User: What is the target, and where does the binder sit?

Expert: It is a bacterial protein containing a bifunctional deaminase-reductase C-terminal domain. The site combines two helical stretches with neighbouring loops, mixing charged and hydrophobic side chains. Every structure here is modelled, and every verdict on binding is a prediction drawn from it, not a measurement.

User: Here are the sequences, each numbered sequentially, without an antibody scheme.

Target: MERADVLDWRGALRRAAVPRAGQGDARTPGSLTPVTVYPDLEFPAAPPERPYVFINMVSTIDGKTISGERHEPVTQLGSRRDHATMHDLERHVQAILIGAETVRATPVINWPAGVLRLAASRTGRLDPNASFFQCSTGEAWVVLPQDAVAAATPGLPLWPVGQSEVDWETFLRELRIHKKVTHLLVEGGSEINAEFLRRDLVDELFLTLAPKIRLGRDLPTYAGGEPLPPGHLMNFDLVSCRPVENEVFLRYRRRTA

Starting nanobody, the initial baseline: QVQLVESVGGLVQPGDSLRLSCAASGPSPFPPVVAWFRQVPGKEREFVSHISFRGSTKYADSVEGRFTISRDSAKRTVYLQMNTLAPEDTAAYYCAASPIYADGMTRPEDYDSWGQGTLVTVSS

Co-folded model of the target and the binder:
């Protein structure tokens, strides 16, 4: 049997993979960088035992997050301005989490140097040659349940947590305490966003509404997954609403109590 | 489904305090919301309090200010501190949990995992 290159995530703590803090508004000047939609972007202090967690997505007016078919590479829905705001958000975090479907659908990952790259996977079956895993600065980890480890794709950097399903609460605690992540960005897709929302793990939502309609009864939205119980919703407070040309940039914070 | 085990209740005097605990056991993740309900014989279960992973709490009007719910994620346990107990607090207390959180969630049908219940008696 071929030896798997499995790293113990605790053994990687000494490699200093934490993104550089304190870069501030380090947007690249002198290029066609659009005006910042979220000036003076700040978050509340992270809790002591978990990161501050937020989601950022772009969708069509009718809530769809892809322009092609479900399994095709992701086509950007937003403007250059939306892309710049996504990049600004990514500079405020030490880790970014996406679902396995998004890893498969995203041929190129261009996240800030040193940011932890996290992929959520029930099975641990991902292409180790995907851009997500290719050499750059920082670490990549596949977050999966312990029961999936034996059948996971050989050579992936695995972070098992939970038994038959991922234990997201425990994962967030480990991320905060052992990787020193104070801010976590979740960038979809639809299923991981829903998982975090329905377990009440999300502090803020960022949404760009692209001035487009996609339709498609079964195409992914901002958050899919199992519905909330009938008659129940999760309420959010509007933090900001910025219309710029035909796009709308929304920031919501989870209402407490 | 997660297994929930309540602490032993008790018999107390009016004005006393009592702390209940609810431990989640087994391989399932600690539920994002854990609640306490109580039931007086012959009546429906009524909501007492709940707490979410992020620490959001809700209390029934009848217990607010007297009861405090707390969550210890490392111990996979939720506590109900009951102060200033009165005879009307006499009931069987049940721990309940859901793998899904939503606002509200004050009805028994909102929860899919239940403890066996523990009796709290406040003498009259």
């Amino acid at each position: 049997m071929e030896r798997a290159d499995v790293l113990d995530w605790r053994g990687a703590l000494r490699r200093a993979a934490v993104p550089r803090a304190g870069q501030g508004d380090a947007r690249t000047p002198g290029s066609l960088t659009p005006v910042t939609v979220y000036p003076d972007l700040e978050f509340p202090a992270a809790p002591p035992e978990r990161p501050y967690v937020f989601i950022n997505m772009v969708s069509t007016i009718d809530g769809k997050t892809i322009s092609g078919e479900r399994h095709e590479p992701v086509t950007q829905l937003g403007s250059r301005r939306d892309h710049a705001t996504m990049h600004d958000l990514e500079r405020h975090v030490q880790a970014i989490l996406i679902g396995a479907e998004t890893v498969r659908a995203t041929p190129v990952i261009n996240w800030p140097a040193g940011v932890l790259r996290l992929a959520a996977s029930r099975t641990g079956r991902l292409d180790p040659n995907a851009s997500f895993f290719q050499c750059s600065t920082g670490e990549a980890w596949v977050v999966l349940p312990q029961d999936a480890v034996a059948a996971a794709t050989p050579g992936l950097p695995l972070w098992p947590v939970g038994q038959s399903e991922v234990d997201w609460e425990t994962f967030l605690r480990e991320l905060r305490i052992h990787k020193k992540v104070t801010h976590l960005l979740v960038e979809g897709g639809s299923e991981i966003n829903a998982e975090f929302l329905r377990r009440d793990l999300v502090d803020e939502l960022f949404l760009t509404l692209a001035p487009k309609i996609r339709l498609g009864r079964d195409l992914p939205t901002y958050a899919g997954g199992e519905p909330l119980p009938p008659g129940h919703l999760m309420n959010f407070d509007l933090v900001s609403c910025r219309p710029v040309e035909n796009e709308v940039f929304l920031r919501y914070r989870r209402r407490t109590a | 489904q997660v297994q929930l085990v309540e602490s032993v209740g008790g018999l107390v005097q009016p004005g006393d305090s009592l702390r209940l605990s609810c431990a989640a056991s087994g391989p399932s993740p600690f539920p994002p919301v854990v609640a306490w309900f109580r039931q007086v014989p012959g009546k429906e279960r009524e909501f007492v309090s709940h707490i979410s992973f992020r620490g959001s709490t809700k209390y029934a009007d009848s217990v607010e200010g007297r009861f405090t719910i707390s969550r210890d994620s490392a111990k996979r346990t939720v506590y109900l501190q009951m102060n200033t107990l009165a005879p009307e607090d006499t009931a069987a207390y049940y721990c309940a949990a859901s793998p899904i959180y939503a606002d509200g969630m004050t009805r028994p049908e909102d929860y899919d995992s239940w403890g066996q219940g523990t009796l709290v008696t406040v003498s009259s």

What is your best estimate for the nanobody mutant combining Ser56→Arg, Pro99→Glu and Tyr101→Val?

Expert: Binding weakens greatly, by this estimate, and no reliable pose emerges. In the baseline, CDR3's Tyr101 rests against target Asp200 and forms a backbone hydrogen bond with target Arg198, while Ser56 and Pro99 only graze the surface. Valine may cover less of that patch, but no mutation is isolated.

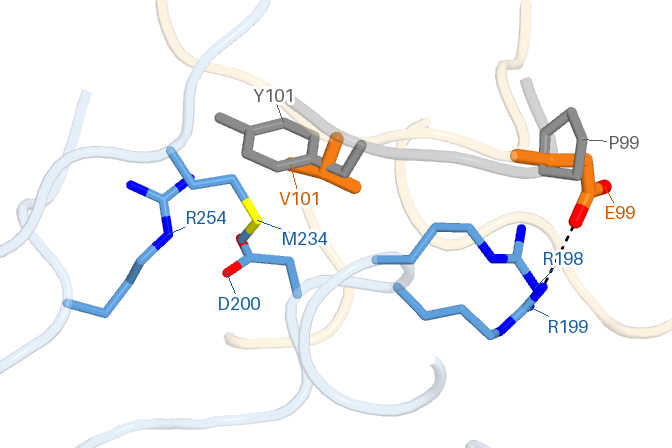
Tyr101→Val and Pro99→Glu near Arg198, Arg199 and Asp200, with old side chains gray, new ones orange and target residues blue. These views use one predicted model apiece and draw its polar contacts as dashes; only those that persist from model to model count as bonds in the text.

User: Would ordering Ala102→Tyr give me a better binder?

Expert: Yes, a far better one is predicted, and it becomes the baseline. Alanine at this CDR3 position touches the target's Leu228 and His232; tyrosine keeps both and reaches Pro229. Its broad ring probably covers this loop better than a methyl group, outweighing the contacts that binder Asp103 and Asp110 lose with His232.

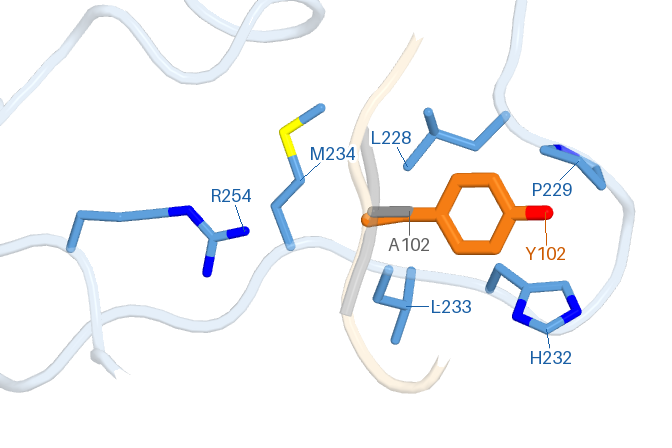
Ala102→Tyr beside target Leu228, Pro229 and His232.

User: Say whether Phe30→Leu, Phe53→Lys and Asp103→Glu together hurt or help.

Expert: They are expected to hurt badly, leaving the pose uncertain. CDR1's Phe30 lies against target Glu169, and CDR2's Phe53 against target Arg50, Glu169, Leu172, Asp200 and Leu201. Binder Asp103 hydrogen-bonds to target Asn235 and pairs with Arg254. Losing either ring, or lengthening that acid, could be responsible.

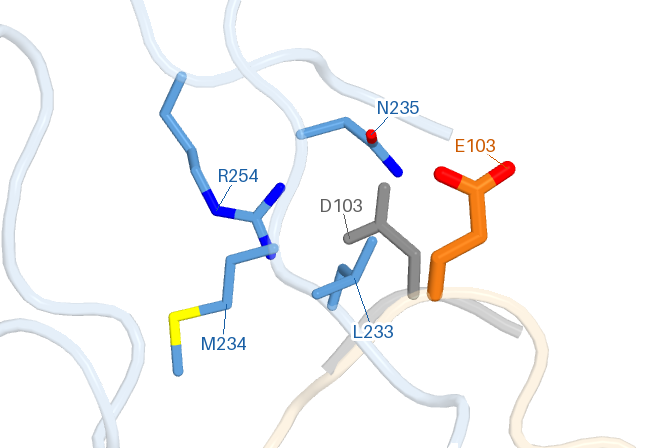
Asp103→Glu, laid onto the earlier pose, near target Asn235 and Arg254.

User: Does Ser56→Asp improve binding?

Expert: No, predicted binding is much worse. CDR2's Ser56 hydrogen-bonds to the backbone of target Ala257. Aspartate touches target Thr256 instead and brings its negative charge near Asp200, whose backbone hydrogen bond with binder Arg54 also disappears. The lost bonds and the repulsion plausibly both contribute.

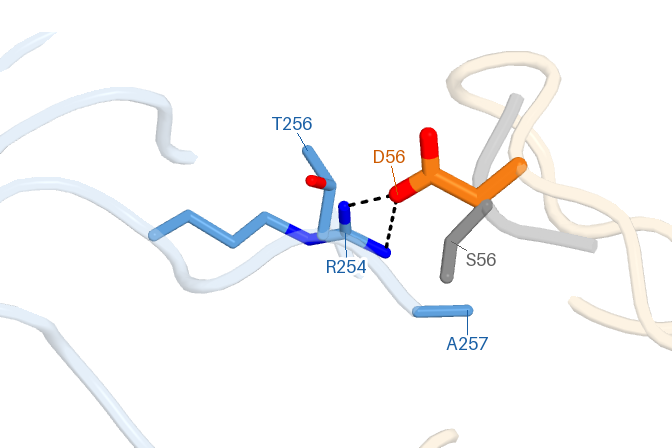
Ser56→Asp beside target Thr256 and Ala257.

User: How would you estimate the effect of Phe53→Tyr, Gly55→Arg and Arg107→Thr?

Expert: They strengthen binding, by this estimate, so all three enter the baseline. Tyr53 touches the same target residues as phenylalanine, and binder positions 55 and 107 make no lasting contact before or after. Binder Ser56 gains contact with target Thr256, while Ser52 and Arg54 lose some packing. These shifts don't clearly explain the gain.

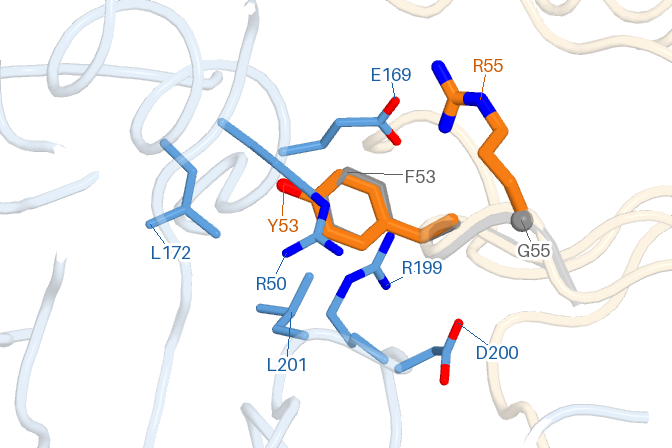
Phe53→Tyr and Gly55→Arg, with target Arg50, Glu169, Leu172 and Leu201.

User: Would I get a better binder with Phe30→Tyr, Ser52→Asn and Tyr102→Val?

Expert: No, the prediction is a far worse one, without a dependable pose. Valine gives up the ring against the target's Leu228 loop, asparagine may upset binder Ser52's hydrogen bond to target Asp200, and Tyr30 adds a hydroxyl to the ring beside target Glu169. Their effects can't be separated.

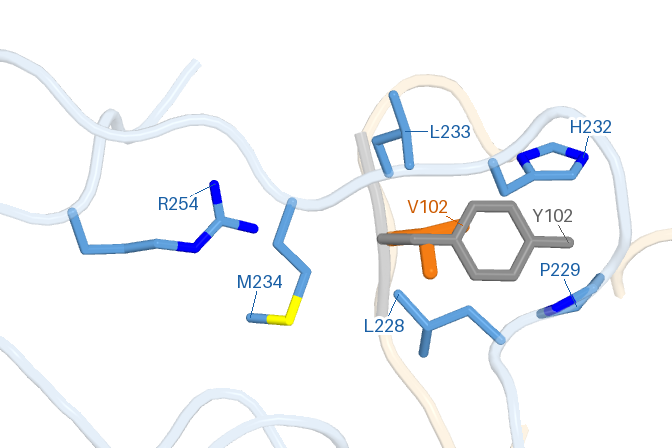
Tyr102→Val near target Leu228, Pro229 and His232.

User: Do Tyr53→Gly, Arg54→Lys and Tyr101→Asp help or hurt?

Expert: They hurt severely in the model, which cannot place this mutant reliably. Two packing rings vanish, and an acid replaces the one beside target Asp200. Binder Arg54 forms salt bridges with target Asp200 and Asp203 and hydrogen-bonds to Val202's backbone. Lysine keeps the charge but may not span those partners as arginine's branched tip does.

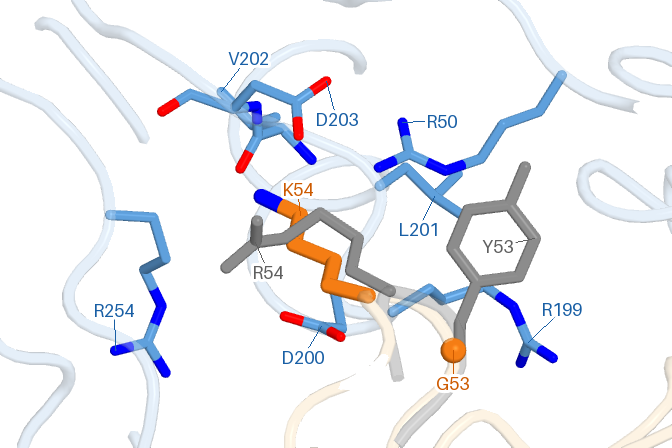
Arg54→Lys and Tyr53→Gly, laid onto the earlier pose, near target Arg50, Asp200 and Asp203.

User: Is binding improved by Phe30→Trp, Ser56→Asn and Tyr102→Ile?

Expert: No, it is computed to be much worse. Trp30 and Ile102 keep their predecessors' partners, though touching the same residues need not mean fitting as well. Asn56 loses the hydrogen bond to target Ala257. Binder Tyr53 and Arg54 also lose contacts with target Asp200, and framework Ser73 its bond to target Glu169, suggesting a wider loosening.

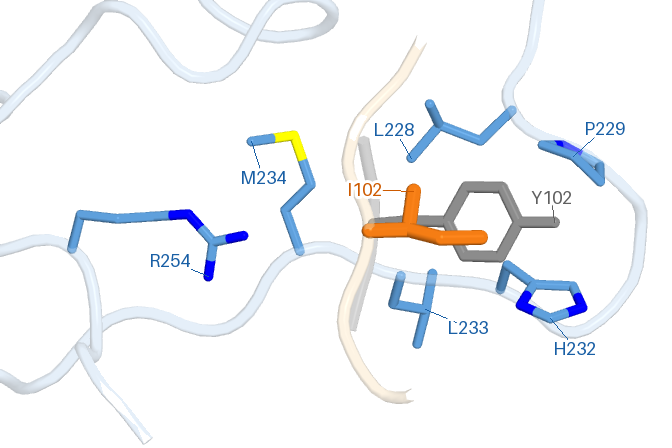
Tyr102→Ile against target Leu228, Pro229 and His232.

User: What is your estimate for Arg54→Ile, Ser56→Gln and Asp110→Thr?

Expert: Predicted binding weakens sharply, and the pose is unresolved. Isoleucine cannot reproduce Arg54's salt bridges with target Asp200 and Asp203, and glutamine may not mimic Ser56's bond to target Ala257. Binder Asp110 only brushes target His232, so I suspect the CDR2 mutations, without proof.

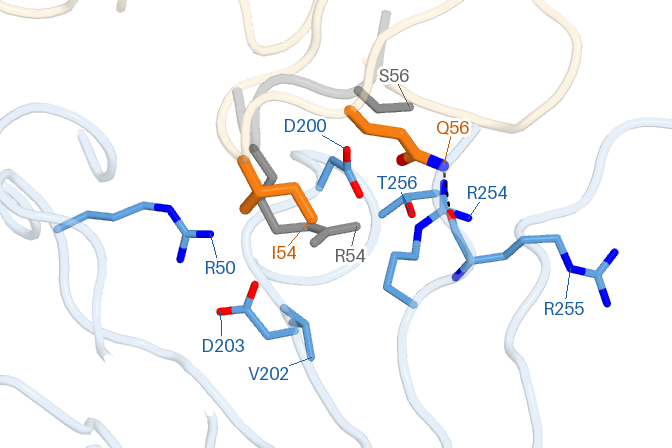
Arg54→Ile and Ser56→Gln near target Asp200, Asp203 and Thr256.

User: Would ordering Ser56→Trp, Pro99→Leu and Tyr102→Gln get me a better binder?

Expert: No, a far worse one is expected, with no trustworthy pose. Tryptophan may be too bulky for serine's place by target Thr256 and Ala257, and glutamine removes the ring against target Leu228 and Pro229. Binder Pro99 has little contact to lose, though it may shape CDR3.

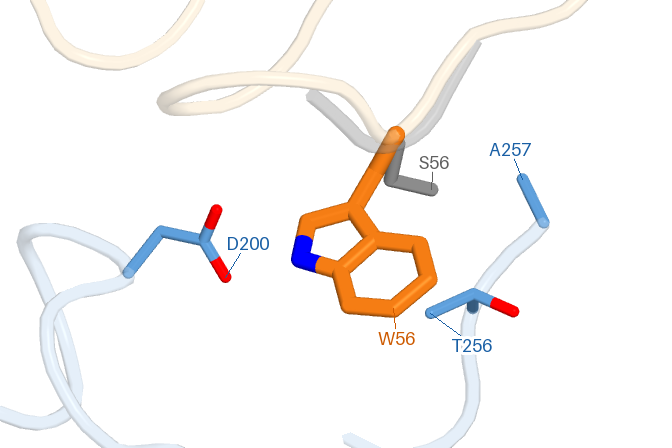
Ser56→Trp, laid onto the earlier pose, beside target Thr256 and Ala257.

User: Say whether Tyr102→Asp alone helps or hurts.

Expert: It hurts greatly, according to the prediction, and the model finds no convincing placement. Tyrosine covers the target's Leu228, Pro229 and His232. A short, charged side chain probably suits that largely nonpolar surface poorly, and here no other mutation shares the blame.

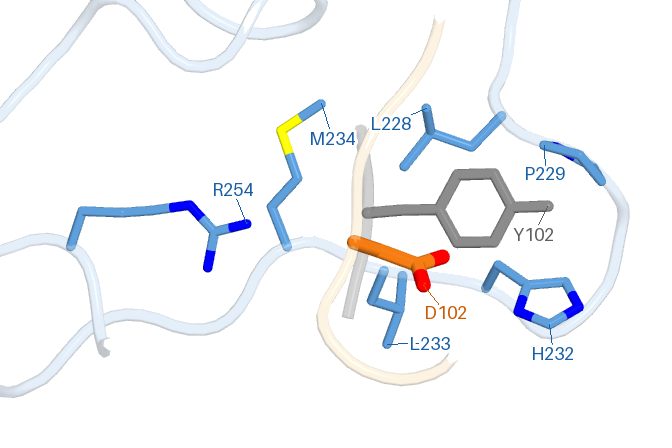
Tyr102→Asp, laid onto the earlier pose, near target Leu228, Pro229 and His232.

User: Does Pro99→Arg improve binding?

Expert: No, it is predicted to be roughly neutral, so proline stays. Both residues merely skim target Arg198 and Arg199, and arginine also grazes Glu165. Binder Arg55 gains a salt bridge with target Glu49, without evident benefit. Position 99 seems peripheral enough to tolerate this swap.

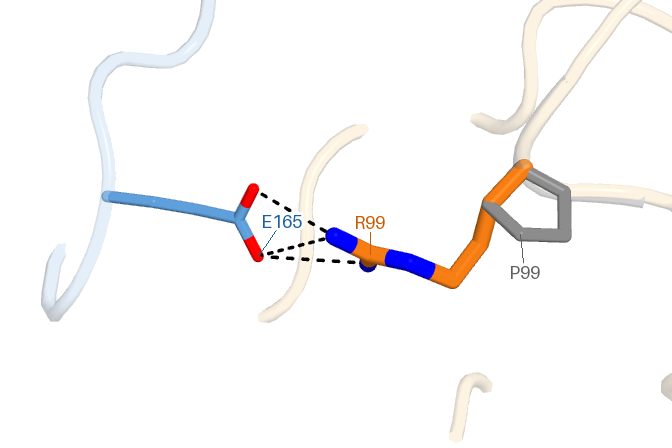
Pro99→Arg near target Glu165.

User: Does Pro27→Phe strengthen, weaken or preserve binding, at your best estimate?

Expert: Weakens, by this estimate. CDR1's Pro27 rests on target Gln163, whereas phenylalanine finds no stable partner. Binder Pro29 and Tyr53 gain contacts, but apparently not enough to offset losing proline's packing or its restraint on the loop.

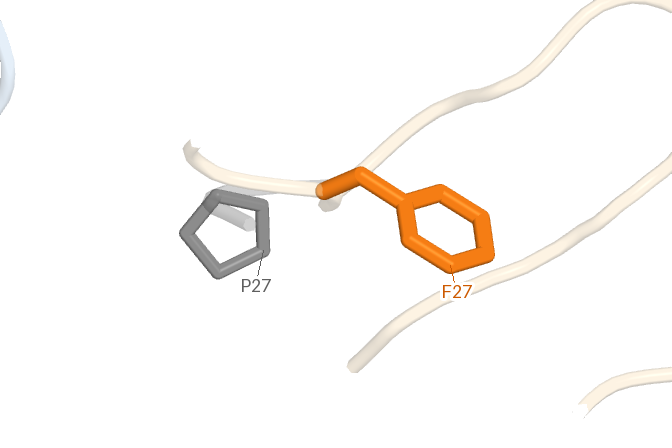
Pro27→Phe, with the old binder laid onto the new pose and no target residue close enough to draw.

User: Would Pro31→Gln give me a better binder?

Expert: Yes, a better one in the model, and it becomes the baseline. Pro31 only brushes target Arg199, and glutamine makes no persistent contact, so the benefit is probably indirect, through a rearranged CDR1. Binder Ser28 now hydrogen-bonds to target Glu165, Phe30 reaches target Leu201, and Tyr53 gains a backbone hydrogen bond to target Asp200. Binder Pro29 leaves target Glu165 and Asp167.

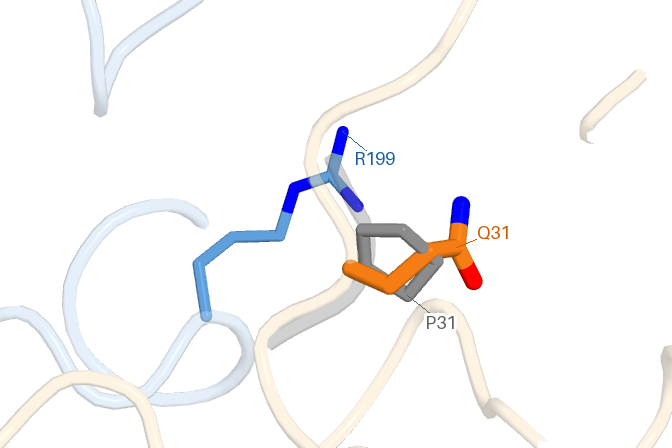
Pro31→Gln near target Arg199.

User: Does the reversion Tyr53→Phe hurt or help?

Expert: Neither, by prediction, so tyrosine stays. Phenylalanine keeps the same target partners, including Leu172 and Leu201, and the backbone bond to Asp200. The hydroxyl looks dispensable, hinting that the earlier gain owed more to Gly55→Arg or Arg107→Thr, though neither is tested alone.

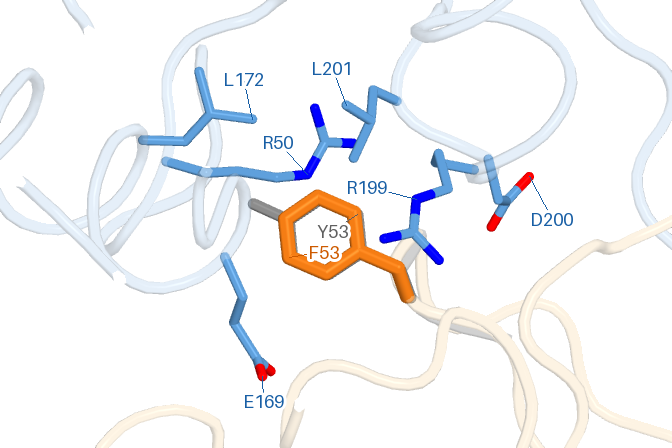
Tyr53→Phe among target Arg50, Glu169, Leu172, Asp200 and Leu201.

User: Which design comes out best overall?

Expert: The one carrying Pro31→Gln, Phe53→Tyr, Gly55→Arg, Ala102→Tyr and Arg107→Thr. It is predicted to bind far better than the start, with a confidently modelled interface.

Final nanobody: QVQLVESVGGLVQPGDSLRLSCAASGPSPFQPVVAWFRQVPGKEREFVSHISYRRSTKYADSVEGRFTISRDSAKRTVYLQMNTLAPEDTAAYYCAASPIYYDGMTTPEDYDSWGQGTLVTVSS

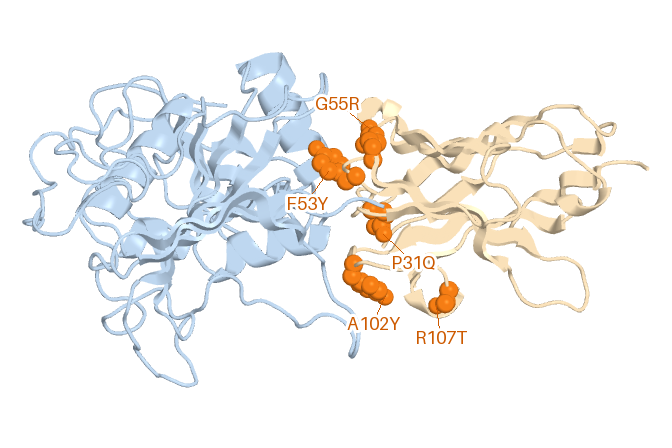
The final complex, with the target pale blue, the binder pale orange and side chains that differ from the start as orange spheres.

User: What does this target want from a binder?

Expert: The predictions most clearly favor tyrosine at binder position 102, covering target Leu228, Pro229 and His232, and serine at 56, bonding to target Ala257's backbone. Either phenylalanine or tyrosine serves at 53, against target Leu172 and Leu201. In CDR1, they favor proline at 27 and glutamine at 31.

They also support keeping binder Arg54 for target Asp200 and Asp203, Asp103 for target Asn235 and Arg254, and the rings of Phe30 and Tyr101, although these are only changed in combinations. Avoid aspartate at 56 or 102 and phenylalanine at 27, and be wary of anything larger than serine at 56 or nonaromatic at 53 or 102.